# Reading a nanobody interface on a DUF1798 domain-containing protein

The surface this nanobody covers is a mostly helical patch of a DUF1798 domain-containing protein, where aromatic and aliphatic side chains lie among lysines and acidic residues. All structures and effects on binding described here are computed, and however reasonable they look, none has been measured.

Target sequence: MLSKENLDLKTYNEKLLRLNEEAESYYINQVRKEGYEPDFFGVVKPFADRVKETSENWKPLAEAFVLKTKPKHLYPIQITHTFDNLEVVAIKSFYPKTGLKKQIETFKSVAFVLNQLNQLLDEEQDTTHH

Starting nanobody (VHH): DVQLVESGGGVVQPGGSLRLSCVASGYDTSFYFVGWYRQAPGKEREKVAHIVLGVLTYYADSAKGRFTISRDESKNTVYLQMNSLRPEDTAAYYCRAYSYSTDADYWGQGTLVTVSS

Predicted structure:
């Protein structure tokens, strides 16, 4: 059984994964189309608000988890970098000038860390049940 | 109180240039979103350009290639540089800003631009 903090972390982590996927899908399928017009107040700001709220709750729990469990391939600096990259996802994904290659790399970098964290949380659950 | 004051409007000949300024006063001047809008006589207000986080820009088709939105280093002033002006650019120009600090949306009173020979 995960602790309360680790259960909350898993919930926020999965929500950020979904938000990152939403941003990538929208970037590829809508933002890069000819004639696209960003709708700041109707689309961008509401999405950015959801990411900001979720990531601010996520970050301290993710940092605490990594500091406590000291996994071999996930370091506190990667949590900080992912937090910073989520701002890029939340806003820059809606503006085509960002550059396709760099933006796709950002989506992948965020997803990589979040998926690693989910795997580590699953391993921690297995350990604590026994 | 937050106030937005536009300036830089005037009368110019076709092909001329004007630089509009939008100055915020009365609070923390960190702008999350600033947009320029215009309203010609008998028409609805339309977006011309906006800037987000001081760097992410958008231009309406009517403005692309002729207008440039930017923010000064002090972060309390946003500019609209208008080049190659045409008679159809004649309008009242309004600044709109959203402040993250106040979570509030503000409009200026407008500045008049007239393009005629």
């Amino acid at each position: 059984m995960l602790s309360k903090e680790n259960l909350d972390l898993k919930t926020y982590n999965e929500k950020l994964l979904r938000l990152n996927e939403e941003a990538e899908s929208y970037y590829i399928n809508q933002v890069r189309k000819e004639g696209y017009e960003p709708d700041f107040f109707g689309v961008v700001k509401p999405f950015a608000d959801r990411v900001k709220e979720t990531s601010e709750n996520w970050k301290p729990l993710a940092e605490a988890f990594v500091l406590k469990t000291k996994p071999k391939h996930l370091y506190p600096i990667q949590i900080t970098h992912t937090f910073d990259n989520l701002e890029v996802v939340a806003i820059k994904s809606f503006y085509p000038k960002t550059g396709l290659k760099k933006q796709i790399e950002t989506f992948k970098s965020v997803a990589f860390v979040l998926n690693q964290l989910n795997q580590l949380l699953d391993e921690e659950q297995d350990t604590t049940h026994h | 109180d937050v106030q937005l004051v536009e300036s830089g409007g005037g009368v110019v000949q076709p092909g001329g240039s004007l630089r509009l300024s939008c100055v915020a006063s009365g609070y923390d001047t960190s702008f999350y979103f600033v947009g320029w809008y215009r309203q010609a006589p008998g028409k609805e207000r339309e977006k011309v350009a906006h800037i987000v986080l001081g760097v992410l820009t958008y231009y309406a088709d009517s403005a692309k290639g002729r207008f440039t939105i930017s923010r000064d280093e002090s972060k309390n002033t946003v500019y609209l540089q208008m080049n190659s002006l045409r008679p159809e650019d004649t309008a009242a120009y309004y600044c709109r800003a959203y402040s993250y600090s106040t979570d509030a949306d503000y409009w200026g009173q407008g500045t008049l631009v007239t393009v005629s020979s």

Numbering is sequential along each chain, rather than following an antibody scheme. At the start, the binder's CDR1 lies against target Phe40, Phe41 and Ile91. CDR2 stretches from target Glu37 and Pro38 across Phe40 to Ile91, Lys92 and Tyr95, while CDR3 meets target Phe41, Lys45 and Lys52. Each variant is compared with its parent, the best design up to that point.

## Variant 1

Asp103Asn, in CDR3, ranks higher than the starting design. The aspartate forms a salt bridge with target Lys45, whereas the similarly sized, neutral asparagine only grazes that lysine. The contacts do not explain the gain, but the ion pair is evidently dispensable. Asn103 is carried forward.

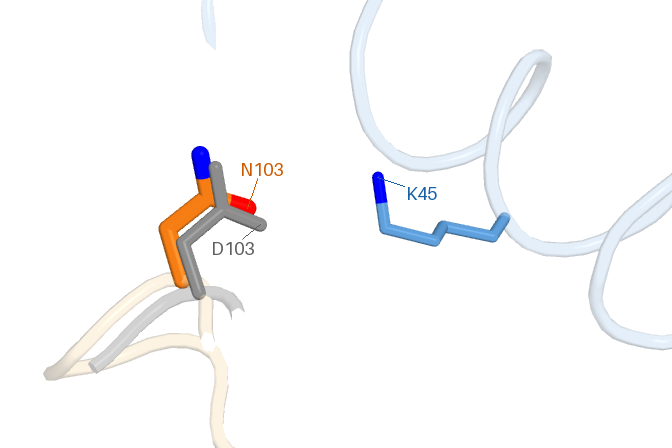
Asp103Asn beside target Lys45, with the old side chain in gray, the new one in orange and the target in blue. Here and below, any dashes link polar atoms that lie close in one sampled model; the discussion ignores those that don't recur across predictions.

## Variant 2

With Leu56Gln in CDR2 and Tyr100Phe in CDR3, predicted binding is weaker. Leu56 rests against target Lys92 and Tyr95; glutamine keeps Tyr95 and hydrogen-bonds to target Thr98, but leaves Lys92. At binder position 100, the ring trades target Asp49 for Ala48, Lys52 and Ile91. The new contacts bring no net benefit, and either mutation could be responsible.

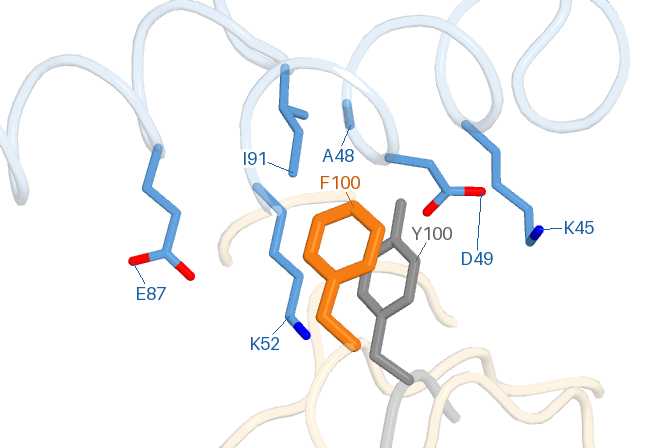
Tyr100Phe among target Lys45, Ala48, Asp49, Lys52, Glu87 and Ile91.

## Variant 3

Tyr58Ser in CDR2, together with Tyr100Arg, is predicted to bind better. Where Tyr100 simply leans on target Asp49, arginine forms a salt bridge with it and also lies along target Lys52. The smaller Ser58 keeps target Pro38 but gives up the tyrosine's hydrogen bond and packing with target Glu37, which now pairs with binder Lys47.

Better charge pairing is a plausible reason, although the two mutations are not separated. Both join the parent.

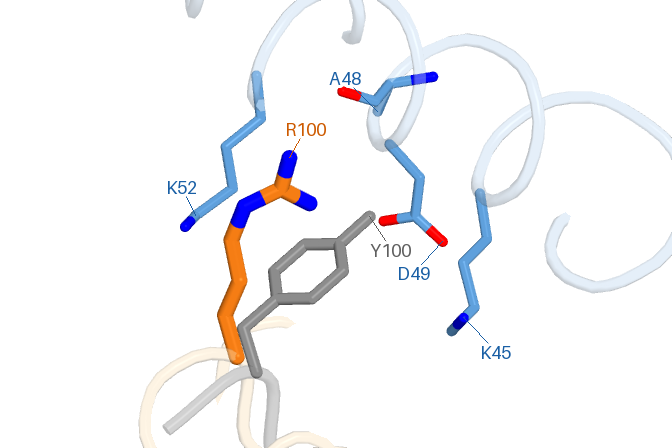
Tyr100Arg near target Lys45, Ala48, Asp49 and Lys52.

## Variant 4

Val52Pro in CDR2 plus Arg100Met ranks far lower. In the parent, Val52 sits against target Phe40 and Tyr95, and Arg100 pairs with target Asp49. The variant cannot be placed reliably on the target, so its contacts are unknown. Proline may distort CDR2, and methionine cannot form a salt bridge, but their shares of the loss are unclear.

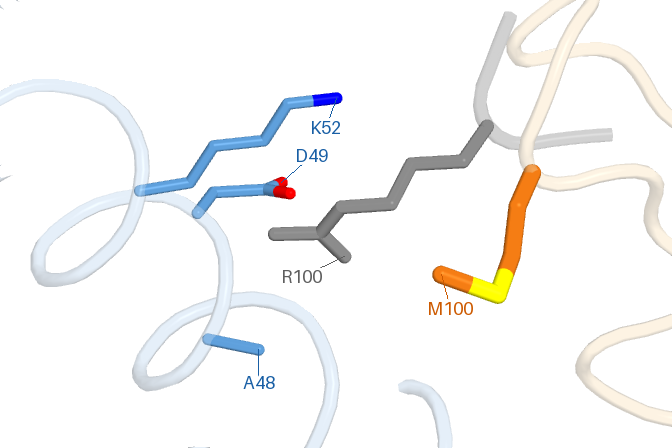
The site of Arg100Met, with target Ala48, Asp49 and Lys52.

## Variant 5

The CDR1 pair Tyr32Ala and Phe33Thr reduces predicted binding. Tyr32 covers target Phe40 and Ile91, while alanine makes no lasting contact. Phe33 touches both target Phe40 and Phe41, while threonine reaches only Phe40. Binder His50 also stops packing against target Tyr95. Shrinking both rings probably leaves too much hydrophobic surface uncovered, so the parent stays.

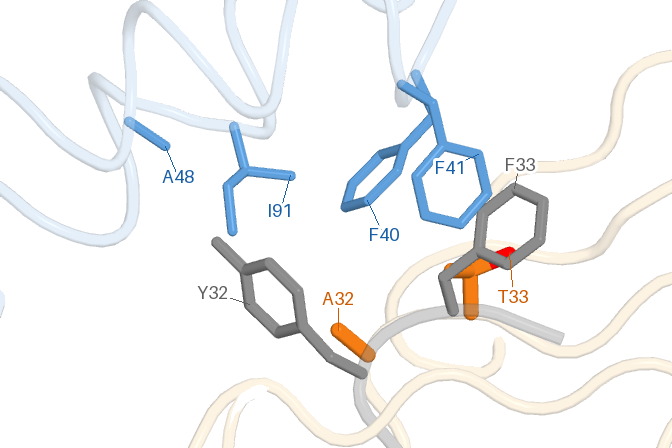
Tyr32Ala and Phe33Thr facing target Phe40, Phe41, Ala48 and Ile91.

## Variant 6

Leu56Pro on its own is predicted to destabilize the complex. Proline touches target Lys97 instead of Lys92 and Tyr95. Binder Val55 takes over those two, but binder Val52 loses target Tyr95 and binder Leu53 loses target Ile91. This suggests that proline rearranges CDR2, at a cost in this parent.

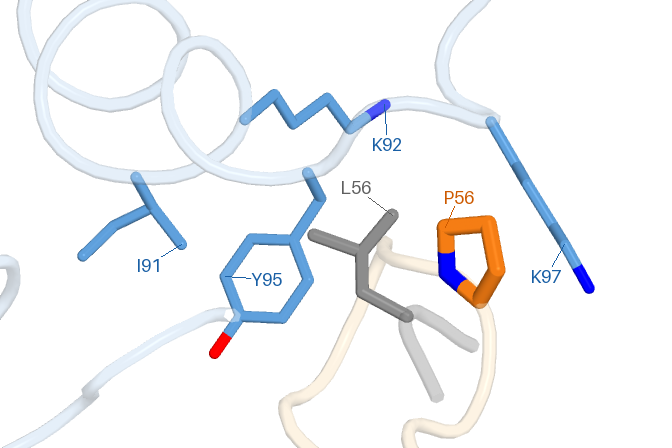
Leu56Pro with target Ile91, Lys92, Tyr95 and Lys97.

## Variant 7

Predicted binding is improved by Tyr32Leu in CDR1 combined with Asp105Gln in CDR3. Leucine keeps the tyrosine's contact with target Phe40, though not with Ile91. Gln105 settles against target Phe41, which the aspartate hardly reaches, and binder Tyr98 adds a contact with Phe40.

A longer, neutral side chain plausibly suits an aromatic face better than a carboxylate does, though neither mutation is tested alone. Both are carried forward.

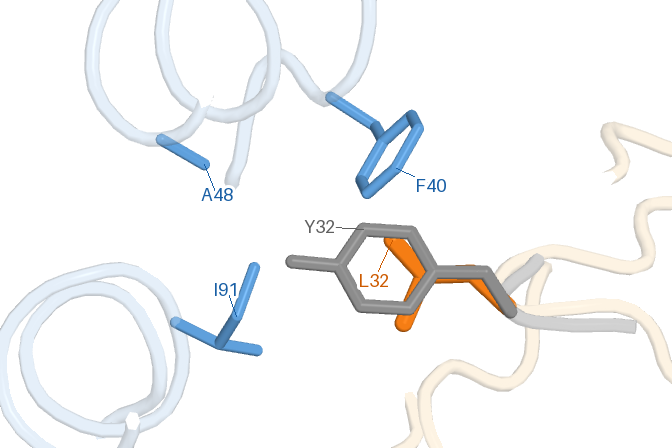
Tyr32Leu next to target Phe40, Ala48 and Ile91.

## Variant 8

Tyr98Asn, in CDR3, is predicted to bind worse. The tyrosine spans target Phe40, Phe41 and Lys45, but asparagine retains only Phe41. Its neighbours are affected too: binder Arg100 loses its salt bridge to target Asp49 and its hydrogen bond to the Ala48 backbone, and binder Gln105 leaves Phe41. The large ring seems both to cover the target and to hold CDR3 in position.

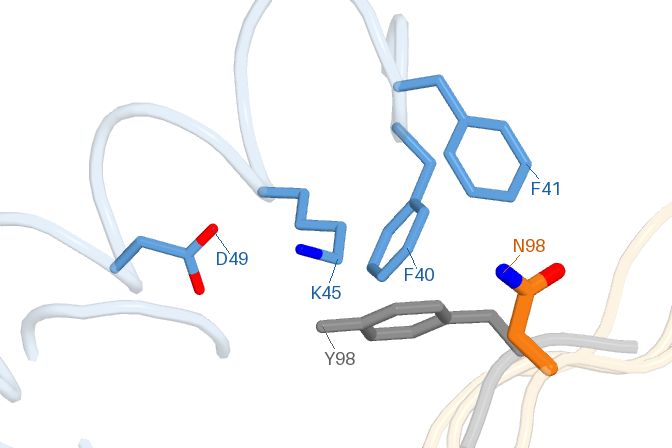
Tyr98Asn with target Phe40, Phe41, Lys45 and Asp49.

## Variant 9

Combining Tyr59Lys in CDR2 with Asn103Ala gives weaker predicted binding. Binder residue 59 only brushes target Glu37, whether tyrosine or lysine, so the added charge finds no firm partner. In this parent Asn103 hydrogen-bonds to target Lys45, and alanine cannot. That lost bond is a possible cause, but Lys59 may contribute.

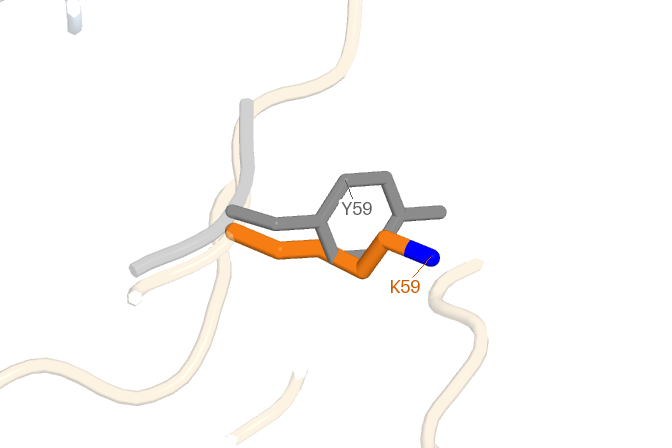
Tyr59Lys, with no target residue near enough to be drawn.

## Variant 10

Leu56His leaves predicted binding essentially unchanged. Histidine stays against target Tyr95 but gives up Lys92, while binder Leu32 picks up target Ile91 and binder Ser58 hydrogen-bonds to target Glu37. A ring appears to be an acceptable neighbour for Tyr95, but with no clear gain, the parent keeps leucine.

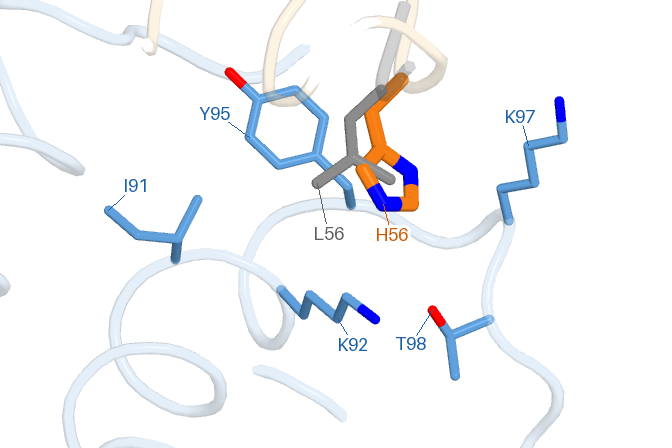
Leu56His among target Ile91, Lys92, Tyr95, Lys97 and Thr98.

## Variant 11

Arg100Pro ranks about level with the parent. Arginine's salt bridge to target Asp49 and hydrogen bond to the Ala48 backbone give way to a backbone hydrogen bond with target Lys52. Binder Ser58 and Lys64 also engage target Glu37. These contacts, or a stiffer loop, may compensate. Arg100 is retained, but its charge is not essential.

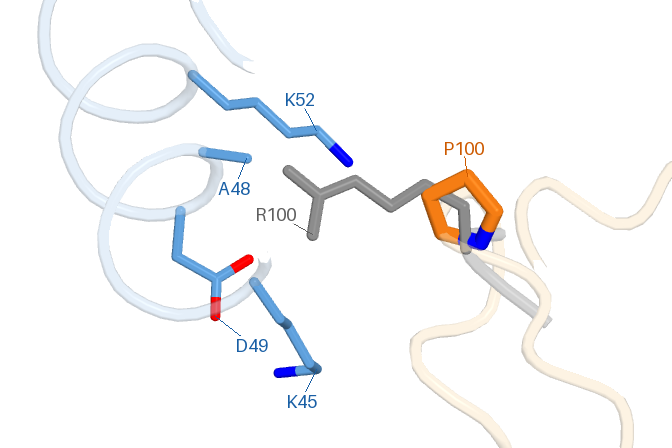
Arg100Pro near target Lys45, Ala48, Asp49 and Lys52.

## Variant 12

For Val52Met with Tyr59Asp, predicted binding is much weaker. Methionine keeps valine's partners, target Phe40 and Tyr95, and adds Pro38, while Asp59 loses the tyrosine's faint contact with target Glu37. The whole binder shifts: its His50 no longer hydrogen-bonds to or rests on target Tyr95, and its Leu53 leaves target Ile91.

The longer methionine may crowd a snug site, though a new negative charge near Glu37 could also matter.

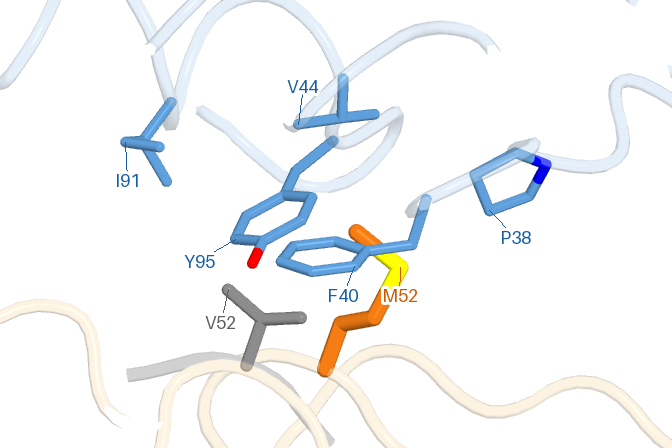
Val52Met surrounded by target Pro38, Phe40, Val44, Ile91 and Tyr95.

## Variant 13

Ser58Val and Arg100Leu together are predicted to destabilize the complex greatly. Valine keeps target Pro38 and extends to Tyr95, whose packing with binder His50 disappears. Leu100 lies against target Lys52, without arginine's bonds to Ala48 and Asp49.

Since proline is tolerated at position 100, the missing salt bridge alone is an unlikely explanation. Valine may disturb His50, or leucine may suit its charged surroundings poorly.

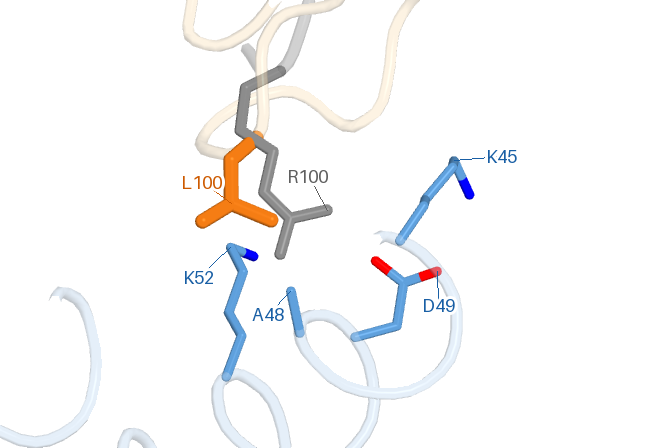
Arg100Leu beside target Lys45, Ala48, Asp49 and Lys52.

## Variant 14

With Leu56Pro and Thr57Pro side by side in CDR2, predicted binding is about the same. Pro56 again moves to target Lys97, binder Val55 takes over Lys92 and Tyr95, and binder Leu53 loses target Ile91. Binder position 57 is marginal to the interface with either residue.

The result differs from variant 6, but so does the parent, so the second proline cannot be credited with a rescue. Neither mutation is kept.

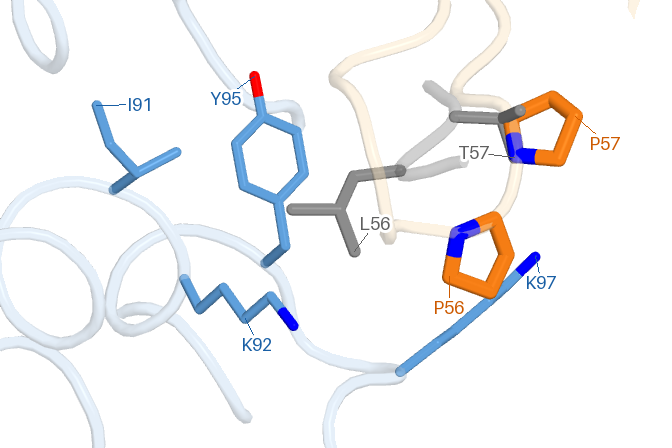
Leu56Pro and Thr57Pro with target Ile91, Lys92, Tyr95 and Lys97.

## Variant 15

Ser58Ala plus Asn103Arg ranks roughly alongside the parent, which stays. Alanine touches target Pro38 just as serine does. Arg103 loses the hydrogen bond to target Lys45 and finds no stable replacement, suggesting that this bond is not critical. Binder Arg100 swaps target Asp49 for Glu87 and comes close to the like-charged target Lys52.

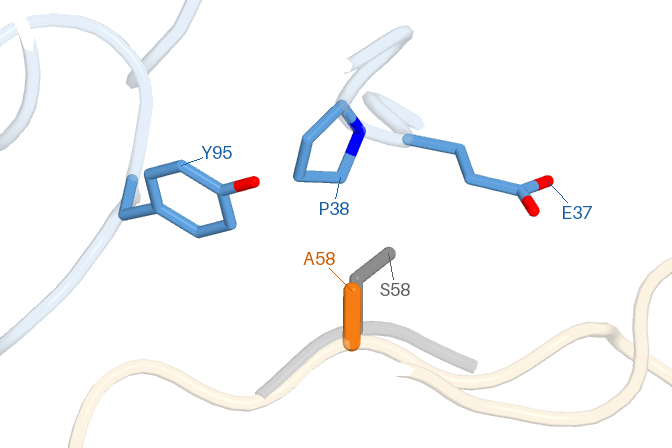
Ser58Ala near target Glu37, Pro38 and Tyr95.

## Variant 16

Leu56Pro paired with Tyr98Ile is predicted to bind far worse. The parent's Leu56 contacts target Lys92 and Tyr95, and its Tyr98 spans target Phe40, Phe41 and Lys45. No dependable binding arrangement emerges for the variant. Branched isoleucine may be a poor substitute for the flat ring, consistent with the loss in variant 8, but Pro56 can also be costly.

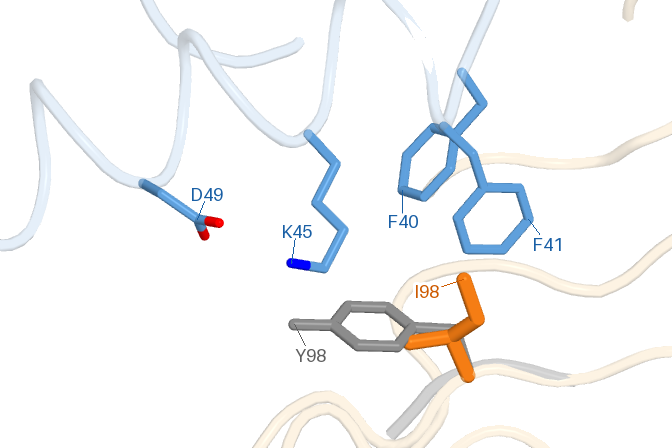
Tyr98Ile laid onto the parent's pose, with target Phe40, Phe41, Lys45 and Asp49.

## Variant 17

Predicted binding is reduced with Phe33Trp and Arg100Asn. Tryptophan touches the same target residues as phenylalanine, Phe40 and Phe41, so its extra bulk gains no new partner. Asn100 replaces arginine's bonds to target Ala48 and Asp49 with a backbone hydrogen bond to target Lys52. Proline makes that same exchange without penalty, which casts some suspicion on Trp33, although asparagine lacks proline's rigidity.

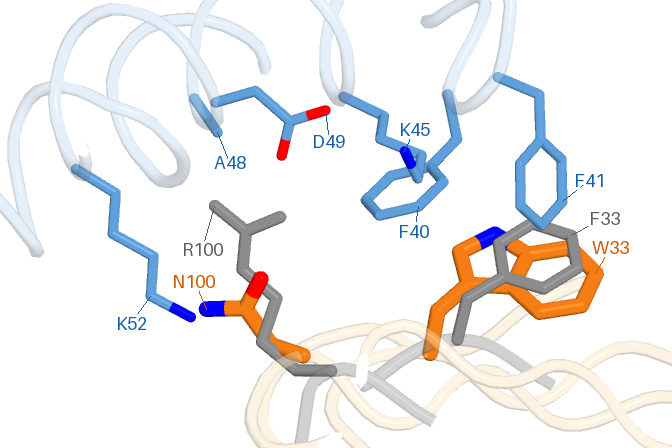
Phe33Trp and Arg100Asn with target Phe40, Phe41, Lys45, Ala48, Asp49 and Lys52.

## Variant 18

Ser58Asn with Tyr59Phe leaves predicted binding practically unchanged. Asn58 keeps target Pro38 and adds a hydrogen bond to target Glu37, which Phe59, like tyrosine, scarcely reaches. Binder Lys64 pairs with Glu37, but binder Asp61 brings a like charge close to it, perhaps offsetting the gains. The parent is retained.

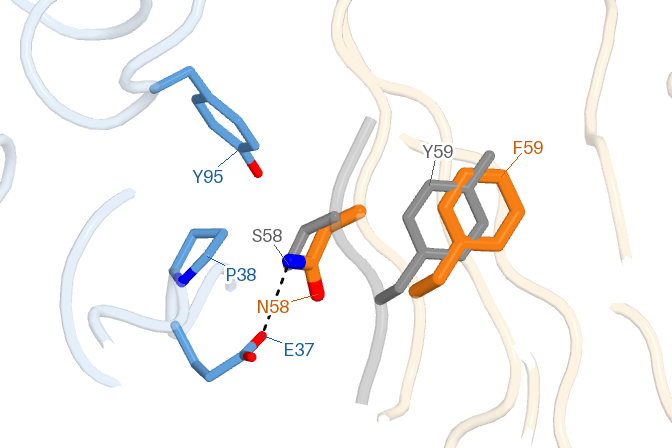
Ser58Asn and Tyr59Phe near target Glu37, Pro38 and Tyr95.

## The resulting design

The best design overall is variant 7, which carries Tyr32Leu, Tyr58Ser, Tyr100Arg, Asp103Asn and Asp105Gln. It ranks far higher than the starting nanobody, and its predicted interface is of moderate confidence.

Final sequence: DVQLVESGGGVVQPGGSLRLSCVASGYDTSFLFVGWYRQAPGKEREKVAHIVLGVLTSYADSAKGRFTISRDESKNTVYLQMNSLRPEDTAAYYCRAYSRSTNAQYWGQGTLVTVSS

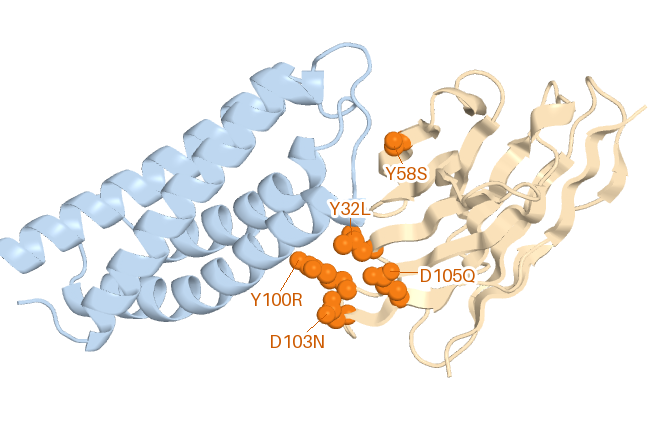
The whole final complex, with the target in pale blue, the binder in pale orange and the side chains that differ from the start as orange spheres.

## What this target wants from a binder

The predictions favor broad coverage of target Phe40 and Phe41. That means aromatic rings at binder Phe33 and Tyr98, supported by hydrophobic Leu32, neutral Gln105 and the long side chain of Arg96. The evidence is most direct for Tyr98.

Around target Ile91, Lys92 and Tyr95, they favor an undisturbed CDR2: His50 hydrogen-bonding to Tyr95, compact Val52 touching both Phe40 and Tyr95, and hydrophobic Leu53 and Leu56. Histidine is tolerated at binder position 56, and serine, alanine or asparagine appears acceptable at 58, beside target Pro38.

The charged edge is more flexible. Binder Arg100 complements target Asp49, though proline ranks similarly, and Asn103 is preferred to aspartate beside target Lys45. Extra bonds to target Glu37 do not reliably help.

The predictions argue against shrinking both CDR1 rings together or removing the ring at binder position 98, and make proline at 56 a gamble. Proline or methionine at 52, methionine or leucine at 100, valine at 58 and aspartate at 59 also call for caution: each appears in a variant with a large predicted loss, though always alongside another mutation.